User: The target is a cupredoxin domain-containing protein from Acidobacteriaceae.

Target sequence: MRFIQSAVIAAALVVLNPMSRFAQQAQVKSTVPVITIHARRYEFSPANIILKQGQQVKLVFVSDDVTHSLAVAGLGLEVRIKKNHSSEVLLTPSKAGNFEGECSIYCGAGHDRMKLGIHVEK

Starting antibody Fv, with heavy (H:) and light (L:) chains each numbered sequentially: VH: EVQLVESGGGLVQPGGSLRLSCAASGFDFGEFSMNWVRQAPGKGLEWVSYIIGESGKTYYADSVKGRFTISRDNAKNSLYLQMNSLRAEDTAVYYCARPGEELPRIAALGHWGQGTLVTVSS VL: DIQLTQSPSSLSASVGDRVTITCQASQDIGNYLNWYQQKPGKAPKLLIYDATSLLTGVPSRFSGSGSGTDFTFTISSLQPEDIATYYCQQISSSGLITFGGGTKVEIK

Structure prediction before any mutation:
């Protein structure tokens, strides 16, 4: 009956050191920042967003009216923004700079004015 | 079912011109960027050009810039490649390609045609 | 203007072997790297996008890893139907697409 006490002491030392550090890291959830962008004739709202180089972000696109599409070639993005659906994109920008997104589906006379400015800061 | 069918390949002399077509069906053509990718006999894949949906913004590989013109007619569900000032090194199978469904990435080419052969030879 | 260098240019392996192909980008491309399989006489087939994401229907023996400049494609247990040429591919911040030179995989 005395073998249990020796095992408990050894288990307590192992559990305290590695478990407390791993448990803290495992319980600290890194939430991916979420940016919601609304598309409607003839604008994106917000029309400009700021991202950080190397930081993952979730972009959520929602149409307020008809189907739109967004293309951002410099970020390799092409997103269909369907009526009554949300479209989600995970993005980790690798290069700082200014990128322009544009509506890629004809949506009416103001279609050419639909721009999304994307600034990726260092 | 997504289908992409290339046509218009053939034999042409150096300095000549040729127009390739890609007939698309089974999807909303205007929602997607469209690509041309070529492969010389026994060689690797070479991206040629893509065109963004309704905006029609175009991108070209340096090897074809100034000689090739990509275009689309969304009413006819058709993609085109006008090839001018053809050279022997333009000899290749030319593929029409589209991004995969639900992939918000321009370059993730999930659908391909069968290809059409262009031979530039005297 | 980004170059992709694949290694090796060709390899031979036995059925059941683990196959590893590398792709090195001349600049940091984040995770914007795709992998294609092309069988002789056929159009390429997209297997992996964003460096690690398998397309639906692609067998789980295929995998991708890496980010930045160094990327790896792995076939965990080579099958006879995996005889093909494999290509990596990226899109730059200028919107330009390039493919790697390809890696031809054969059965011994």
């Amino acid at each position: 009956m005395r073998f249990i006490q020796s095992a408990v002491i050894a288990a307590a030392l192992v559990v305290l050191n590695p478990m407390s550090r791993f448990a803290q890291q495992a319980q600290v959830k890194s939430t991916v920042p979420v940016i919601t962008i609304h598309a409607r004739r003839y604008e994106f709202s917000p029309a400009n967003i700021i991202l950080k180089q190397g930081q993952q972000v979730k972009l959520v696109f929602v149409s307020d009216d008809v189907t739109h599409s967004l293309a951002v070639a410099g970020l390799g993005l092409e997103v269909r923004i369907k009526k009554n659906h949300s479209s989600e994109v995970l993005l980790t920008p690798s290069k700082a700079g200014n990128f322009e997104g544009e509506c890629s589906i004809y949506c009416g006379a103001g279609h050419d004015r639909m721009k999304l400015g994307i600034h990726v800061e260092k | 079912e997504v289908q992409l069918v290339e046509s218009g390949g053939g034999l042409v002399q150096p300095g000549g011109s040729l127009r390739l077509s890609c007939a698309a069906s089974g999807f909303d053509f205007g929602e997607f960027s469209m690509n041309w990718v070529r492969q010389a006999p026994g060689k690797g894949l070479e991206w040629v050009s893509y065109i963004i949906g309704e905006s029609g913004k175009t991108y070209y590989a340096d090897s074809v810039k100034g000689r090739f013109t990509i275009s689309r007619d969304n009413a006819k569900n058709s993609l085109y490649l006008q090839m001018n000032s053809l050279r022997a090194e333009d000899t290749a199978v030319y593929y029409c390609a589209r991004p995969g469904e639900e992939l918000p990435r321009i370059a993730a080419l999930g659908h391909w045609g069968q290809g059409t052969l262009v031979t530039v030879s005297s | 203007d980004i170059q992709l260098t694949q290694s090796p240019s060709s390899l031979s392996a036995s059925v059941g072997d683990r196959v590893t192909i590398t792709c090195q980008a001349s600049q940091d491309i984040g995770n914007y790297l795709n992998w294609y399989q092309q069988k002789p006489g056929k159009a390429p087939k997209l297997l992996i996008y964003d460096a690690t994401s398998l397309l639906t229907g692609v067998p789980s023996r295929f995998s991708g890893s890496g980010s930045g400049t160094d990327f790896t494609f792995t076939i965990s247990s080579l099958q006879p139907e995996d005889i093909a040429t494999y290509y990596c591919q990226q899109i730059s911040s200028s919107g330009l697409i390039t493919f790697g030179g390809g890696t031809k995989v054969e059965i011994k």

Advisor: All structures and binding effects discussed here are computed, and none is measured.

User: Is there any predicted binding benefit from I to M at position L:29 with S to D at position L:92?

Advisor: Yes, a predicted benefit. Before and after, L:29 in CDR-L1 only grazes the target's S94, and L:92 in CDR-L3 only grazes its A73 and G74. These contacts don't explain the gain, and neither substitution can be credited alone. This mutant becomes the parent sequence.

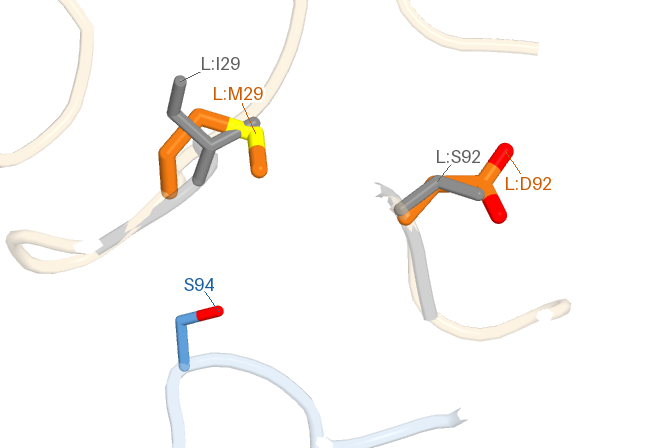
I to M at position L:29 and S to D at position L:92 are shown with target S94, with old side chains gray, new ones orange and target residues blue. In every panel, a dashed line is a polar contact in that particular model; only those that persist from model to model count as bonds in the text.

User: True or false: compared with the parent sequence, E to D at position H:54 with I to L at position H:106 changes predicted binding very little.

Advisor: False; predicted binding improves. In CDR-H2, H:D54 keeps the glutamate's backbone hydrogen bond to target S104 and its packing against I105 and Y106. It also adds a hydrogen bond to the Y106 backbone, perhaps because the shorter side chain positions its carboxylate better. In CDR-H3, H:L106 lies against target A73, G76, L77 and E78 and bonds backbone to backbone with G76, just as isoleucine does. Either substitution could contribute, and both join the parent sequence.

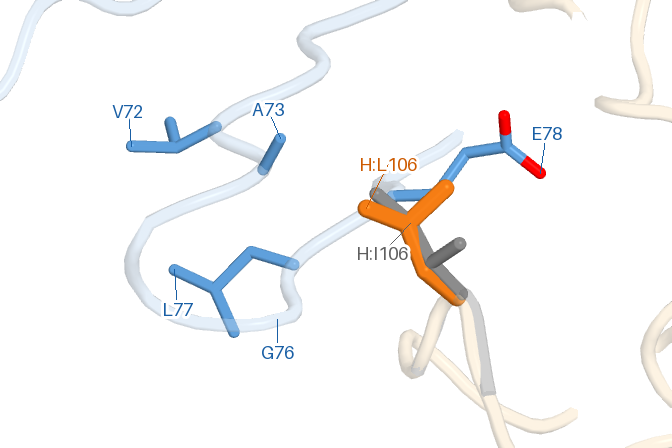
I to L at position H:106 is shown with target V72, A73, G76, L77 and E78.

User: What do D to K at position H:54 and L to N at position H:106 do to predicted affinity?

Advisor: They lower it sharply, and no reliable bound structure emerges. Lysine removes the carboxylate that bonds to the target's Y106 backbone, while asparagine puts a polar amide on the largely nonpolar patch around A73 and L77. Either could be responsible, and the parent sequence stands.

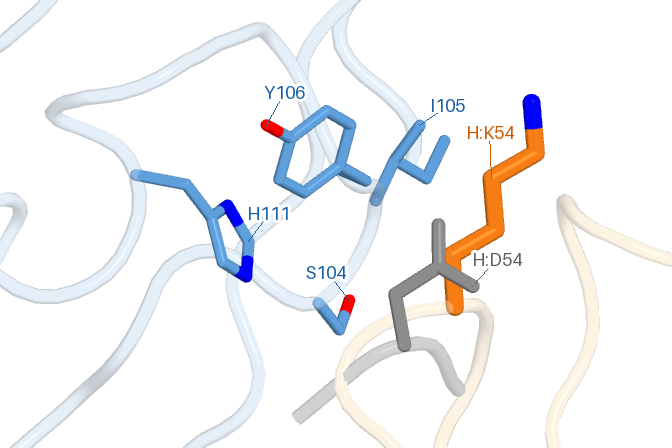
D to K at position H:54 is shown with target S104, I105, Y106 and H111.

User: Do Y to H at position H:50 and D to P at position L:92 render the binder less effective in the predictions?

Advisor: Yes, it is predicted to bind much less effectively. H:Y50 in CDR-H2 brushes target A73, whereas histidine holds no consistent contact. L:P92 skims A73 and G74 as aspartate does. Such small differences don't account for the loss, though proline's rigid backbone might distort CDR-L3. Neither substitution is kept.

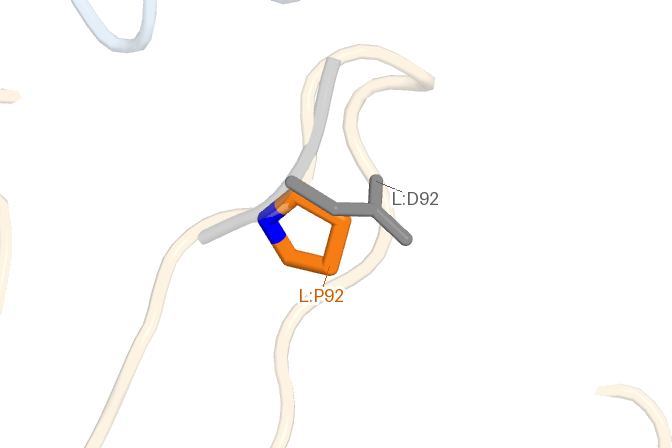
D to P at position L:92 is shown, with no target residue near enough to draw.

User: Is any binding benefit expected from P to Q at position H:99 with R to N at position H:105, both in CDR-H3?

Advisor: None. The pair is a serious predicted liability. H:Q99 actually gains contacts: where proline just grazes target E78, it packs there and hydrogen bonds to the E78 backbone and to R80. But H:N105 loses arginine's bond to the target's L90 backbone and merely brushes G76. Elsewhere, L:Y32 gains packing against target L75, and L:Q27 loses its bond to K95. Arginine's reach or proline's hold on the loop may matter more than the new contacts. The parent sequence stays.

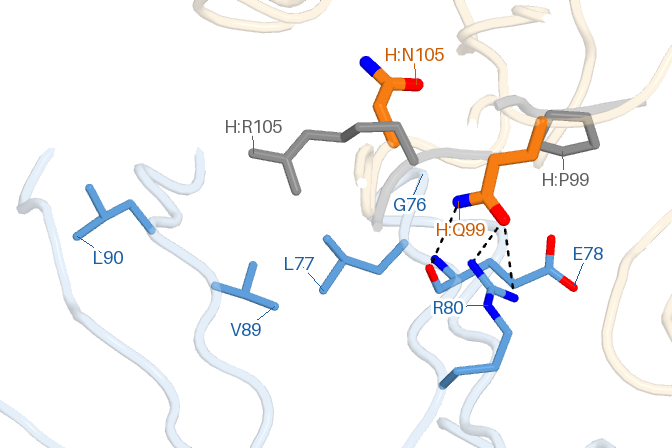
P to Q at position H:99 and R to N at position H:105 are shown with target G76, L77, E78, R80, V89 and L90.

User: True or false: L to K at position H:106 with I to F at position L:91 leaves predicted binding about the same.

Advisor: False; predicted binding deteriorates badly, with no dependable placement on the target. In the parent sequence, both H:L106 and L:I91 of CDR-L3 rest against target G76. Glycine has no side chain, so partners can approach closely, and a buried charge or a bulky ring may fit poorly there. Both substitutions are dropped.

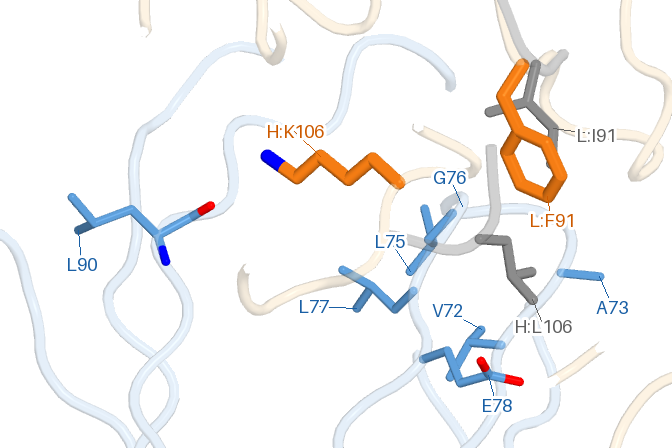
L to K at position H:106 and I to F at position L:91 are overlaid on the parent's pose, with target A73, L75, G76, L77 and E78.

User: What happens to computed affinity with K to N at position H:57 and L to Q at position H:106?

Advisor: It falls steeply, and the complex cannot be modelled with confidence. H:K57 in CDR-H2 packs against target E102 and forms a salt bridge with it, which neutral asparagine cannot do. Glutamine again makes H:106 polar. The two effects can't be separated, and neither substitution is carried forward.

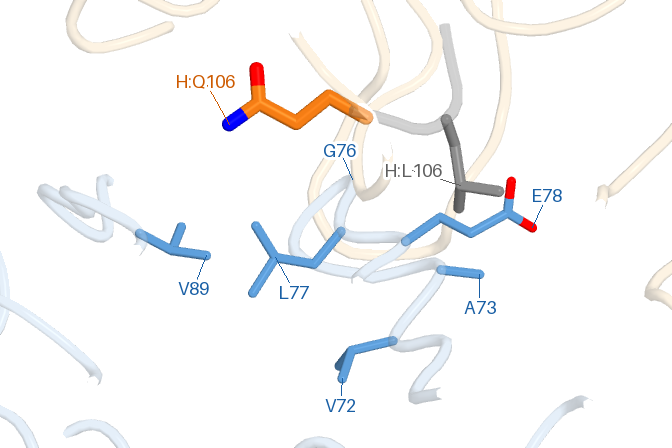
L to Q at position H:106 is overlaid on the parent's pose, with target A73, G76, L77 and E78.

User: Are L to R at position H:106 and D to V at position L:92 predicted to make the binder less effective?

Advisor: Yes, far less effective in the prediction, which finds no convincing binding arrangement. Arginine brings a large charged group to leucine's place against target A73 and L77, and valine removes a charge at the margin near G74. Every polar replacement at H:106 so far accompanies this kind of collapse, suggesting a need for a hydrophobic side chain, although each comes with a second substitution. The parent sequence is unchanged.

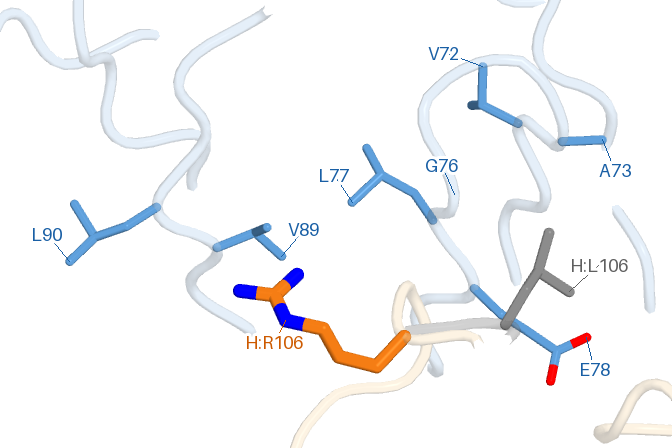
L to R at position H:106 is overlaid on the parent's pose, with target A73, G76, L77 and E78.

User: Does S to R at position L:93 bring any predicted binding benefit?

Advisor: No, it is a major predicted liability. L:S93 in CDR-L3 sits against target F99. Arginine keeps that contact, adds packing against K95 and hydrogen bonds to the A96 backbone. Its bulk, or its positive charge beside K95, may cost more than those contacts return. Serine stays.

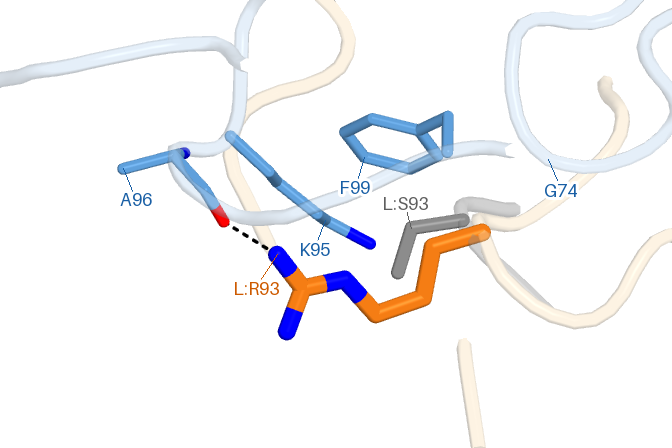
S to R at position L:93 is shown with target G74, K95, A96 and F99.

User: True or false: E to V at position H:101 with S to D at position L:93 hardly alters predicted binding.

Advisor: False; predicted binding is much weaker, and no trustworthy complex results. H:E101 in CDR-H3 hydrogen bonds to target R80 through its backbone, so valine could in principle do the same, but it might reshape the loop. L:D93 would put a charge against the nonpolar ring of target F99. The cause is unresolved, and neither is retained.

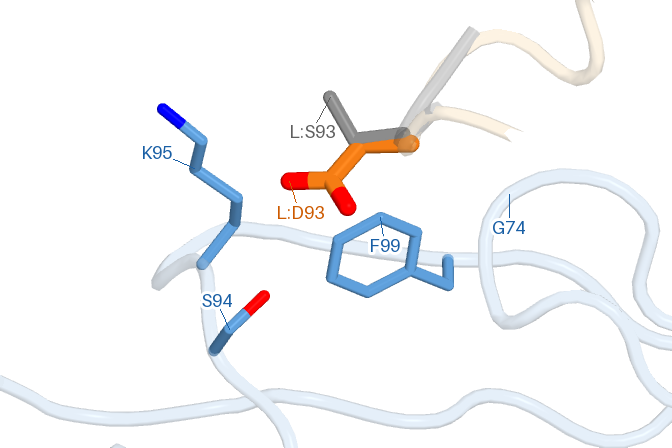
S to D at position L:93 is overlaid on the parent's pose, with target G74, S94, K95 and F99.

User: What do D to Q at position L:28 and S to M at position L:93 do to expected affinity?

Advisor: They lower it in the prediction. L:28 in CDR-L1 lightly touches target S94 and K95 either way, but loses a negative charge near that lysine. L:M93 keeps the F99 contact and adds packing against K95. Together with the other L:93 mutants, this hints that small, neutral serine suits the site, though methionine's own effect isn't isolated. The parent sequence stands.

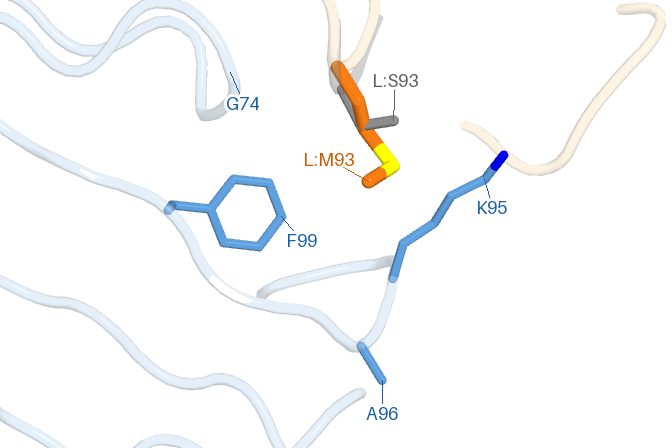
S to M at position L:93 is shown with target G74, K95, A96 and F99.

User: Does Y to F at position H:50 render the binder less effective at binding, as modelled?

Advisor: Yes, modelled binding is weaker. Removing just the hydroxyl ends the light touch on target A73, which histidine also loses. So faint a contact explains little, and tyrosine may also help support the neighboring loops. H:Y50 remains.

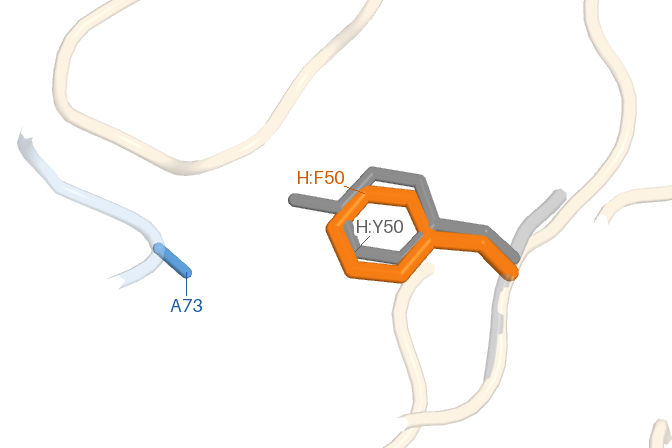
Y to F at position H:50 is shown with target A73.

User: Is there any predicted benefit from D to V at position H:54?

Advisor: None; it is predicted to weaken binding. Valine keeps the backbone bond to target S104 and packs more widely, against S104, I105, Y106 and H111, but cannot hydrogen bond to the Y106 backbone. This target loop seems to reward a well-placed acceptor over extra nonpolar contact, which also fits the glutamate and lysine results. Aspartate is kept.

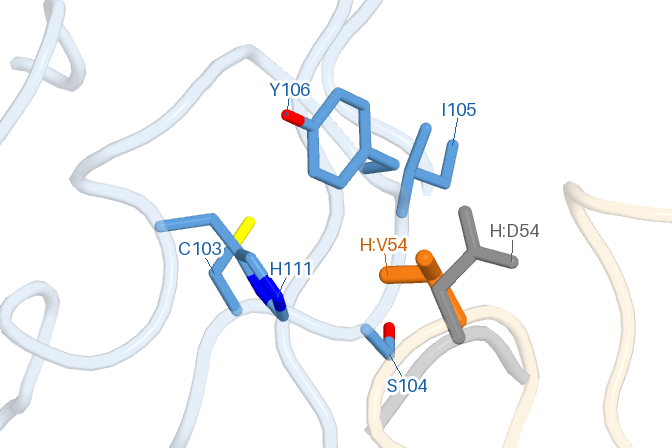
D to V at position H:54 is shown with target C103, S104, I105, Y106 and H111.

User: True or false: G to N at position H:30 changes predicted binding very little.

Advisor: False; predicted binding improves. H:G30 in CDR-H1 just reaches target S104, and asparagine brushes I105 as well. That is too little contact for a firm explanation, though replacing flexible glycine may also steady the loop. H:N30 enters the parent sequence.

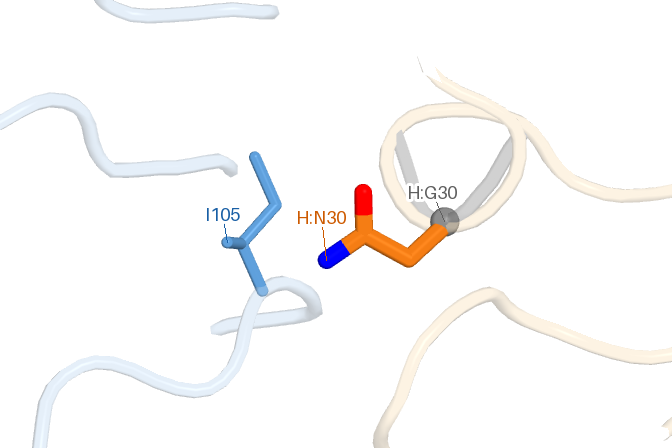
G to N at position H:30 is shown with target I105.

User: What do S to T at position H:33 and L to R at position H:103 do to predicted affinity?

Advisor: They reduce it greatly. H:T33 in CDR-H1 preserves serine's backbone and side-chain hydrogen bonds to target E78. In CDR-H3, however, H:R103 loses leucine's backbone bond to target R80 and has no stable contact, possibly because the arginines repel. H:I52 also leaves target S104, while L:Y32 gives up its packing and hydrogen bond at G76 and settles against target L91. The interface appears to shift, though neither substitution alone can be blamed. Both are discarded.

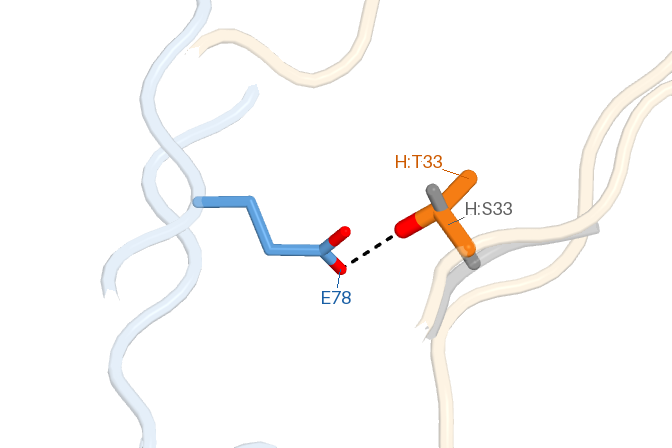
S to T at position H:33 is shown with target E78.

User: Are G to K at position H:53 and D to G at position L:92 expected to make the binder less effective?

Advisor: Yes, predicted binding is far poorer, with no credible docked structure. H:G53 lies close to target S104, beside H:D54, where lysine could crowd the interface or disturb CDR-H2. Glycine at L:92, near target A73 and G74, could loosen CDR-L3. Either is plausible, and the parent sequence stands.

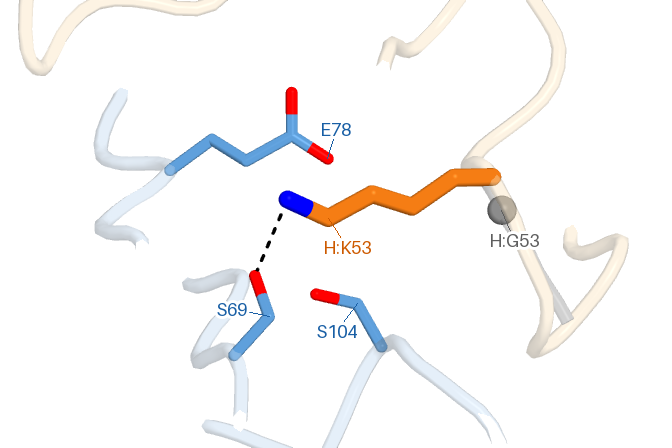
G to K at position H:53 is shown with target S69, E78 and S104.

User: Which design is best overall, and what does this target want from a binder?

Advisor: The best is the parent sequence carrying H:N30, H:D54, H:L106, L:M29 and L:D92. It is predicted to bind far better than the starting antibody, with a confidently modelled interface.

Final sequence: VH: EVQLVESGGGLVQPGGSLRLSCAASGFDFNEFSMNWVRQAPGKGLEWVSYIIGDSGKTYYADSVKGRFTISRDNAKNSLYLQMNSLRAEDTAVYYCARPGEELPRLAALGHWGQGTLVTVSS VL: DIQLTQSPSSLSASVGDRVTITCQASQDMGNYLNWYQQKPGKAPKLLIYDATSLLTGVPSRFSGSGSGTDFTFTISSLQPEDIATYYCQQIDSSGLITFGGGTKVEIK

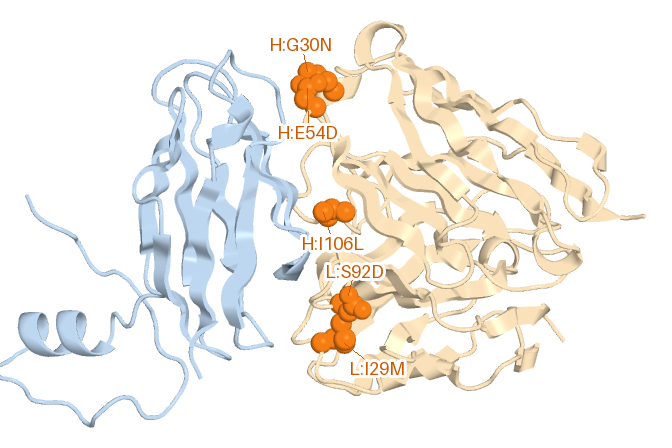
The final complex is shown with the target pale blue, the binder pale orange and side chains that differ from the start as orange spheres.

The predictions favor a binder that follows the target's strand from G76 to R80, using backbone hydrogen bonds from H:E101, H:L103, H:P104 and H:L106. Around these, they favor an aliphatic side chain at H:106 against A73 and L77, a hydroxyl at H:33 for E78, and the long H:R105 reaching the L90 backbone. H:E31 and H:F32 pack against R80, with H:E31 also forming a salt bridge to K82, while L:Y32 and L:I91 cover G76.

At the target's S104 to Y106 loop, the predictions favor a short hydrogen-bond acceptor, H:D54, with H:N30 nearby. They also favor keeping tyrosine at H:50 and small, neutral serine at L:93.

The clearest things to avoid are arginine at L:93, valine at H:54 and phenylalanine at H:50, each predicted to weaken binding on its own. Polar or charged residues at H:106 and long basic ones at H:53, H:54 or H:103 also look unfavorable, though only from paired substitutions. Extra contact alone is a poor guide, since several mutants gain it while losing predicted affinity.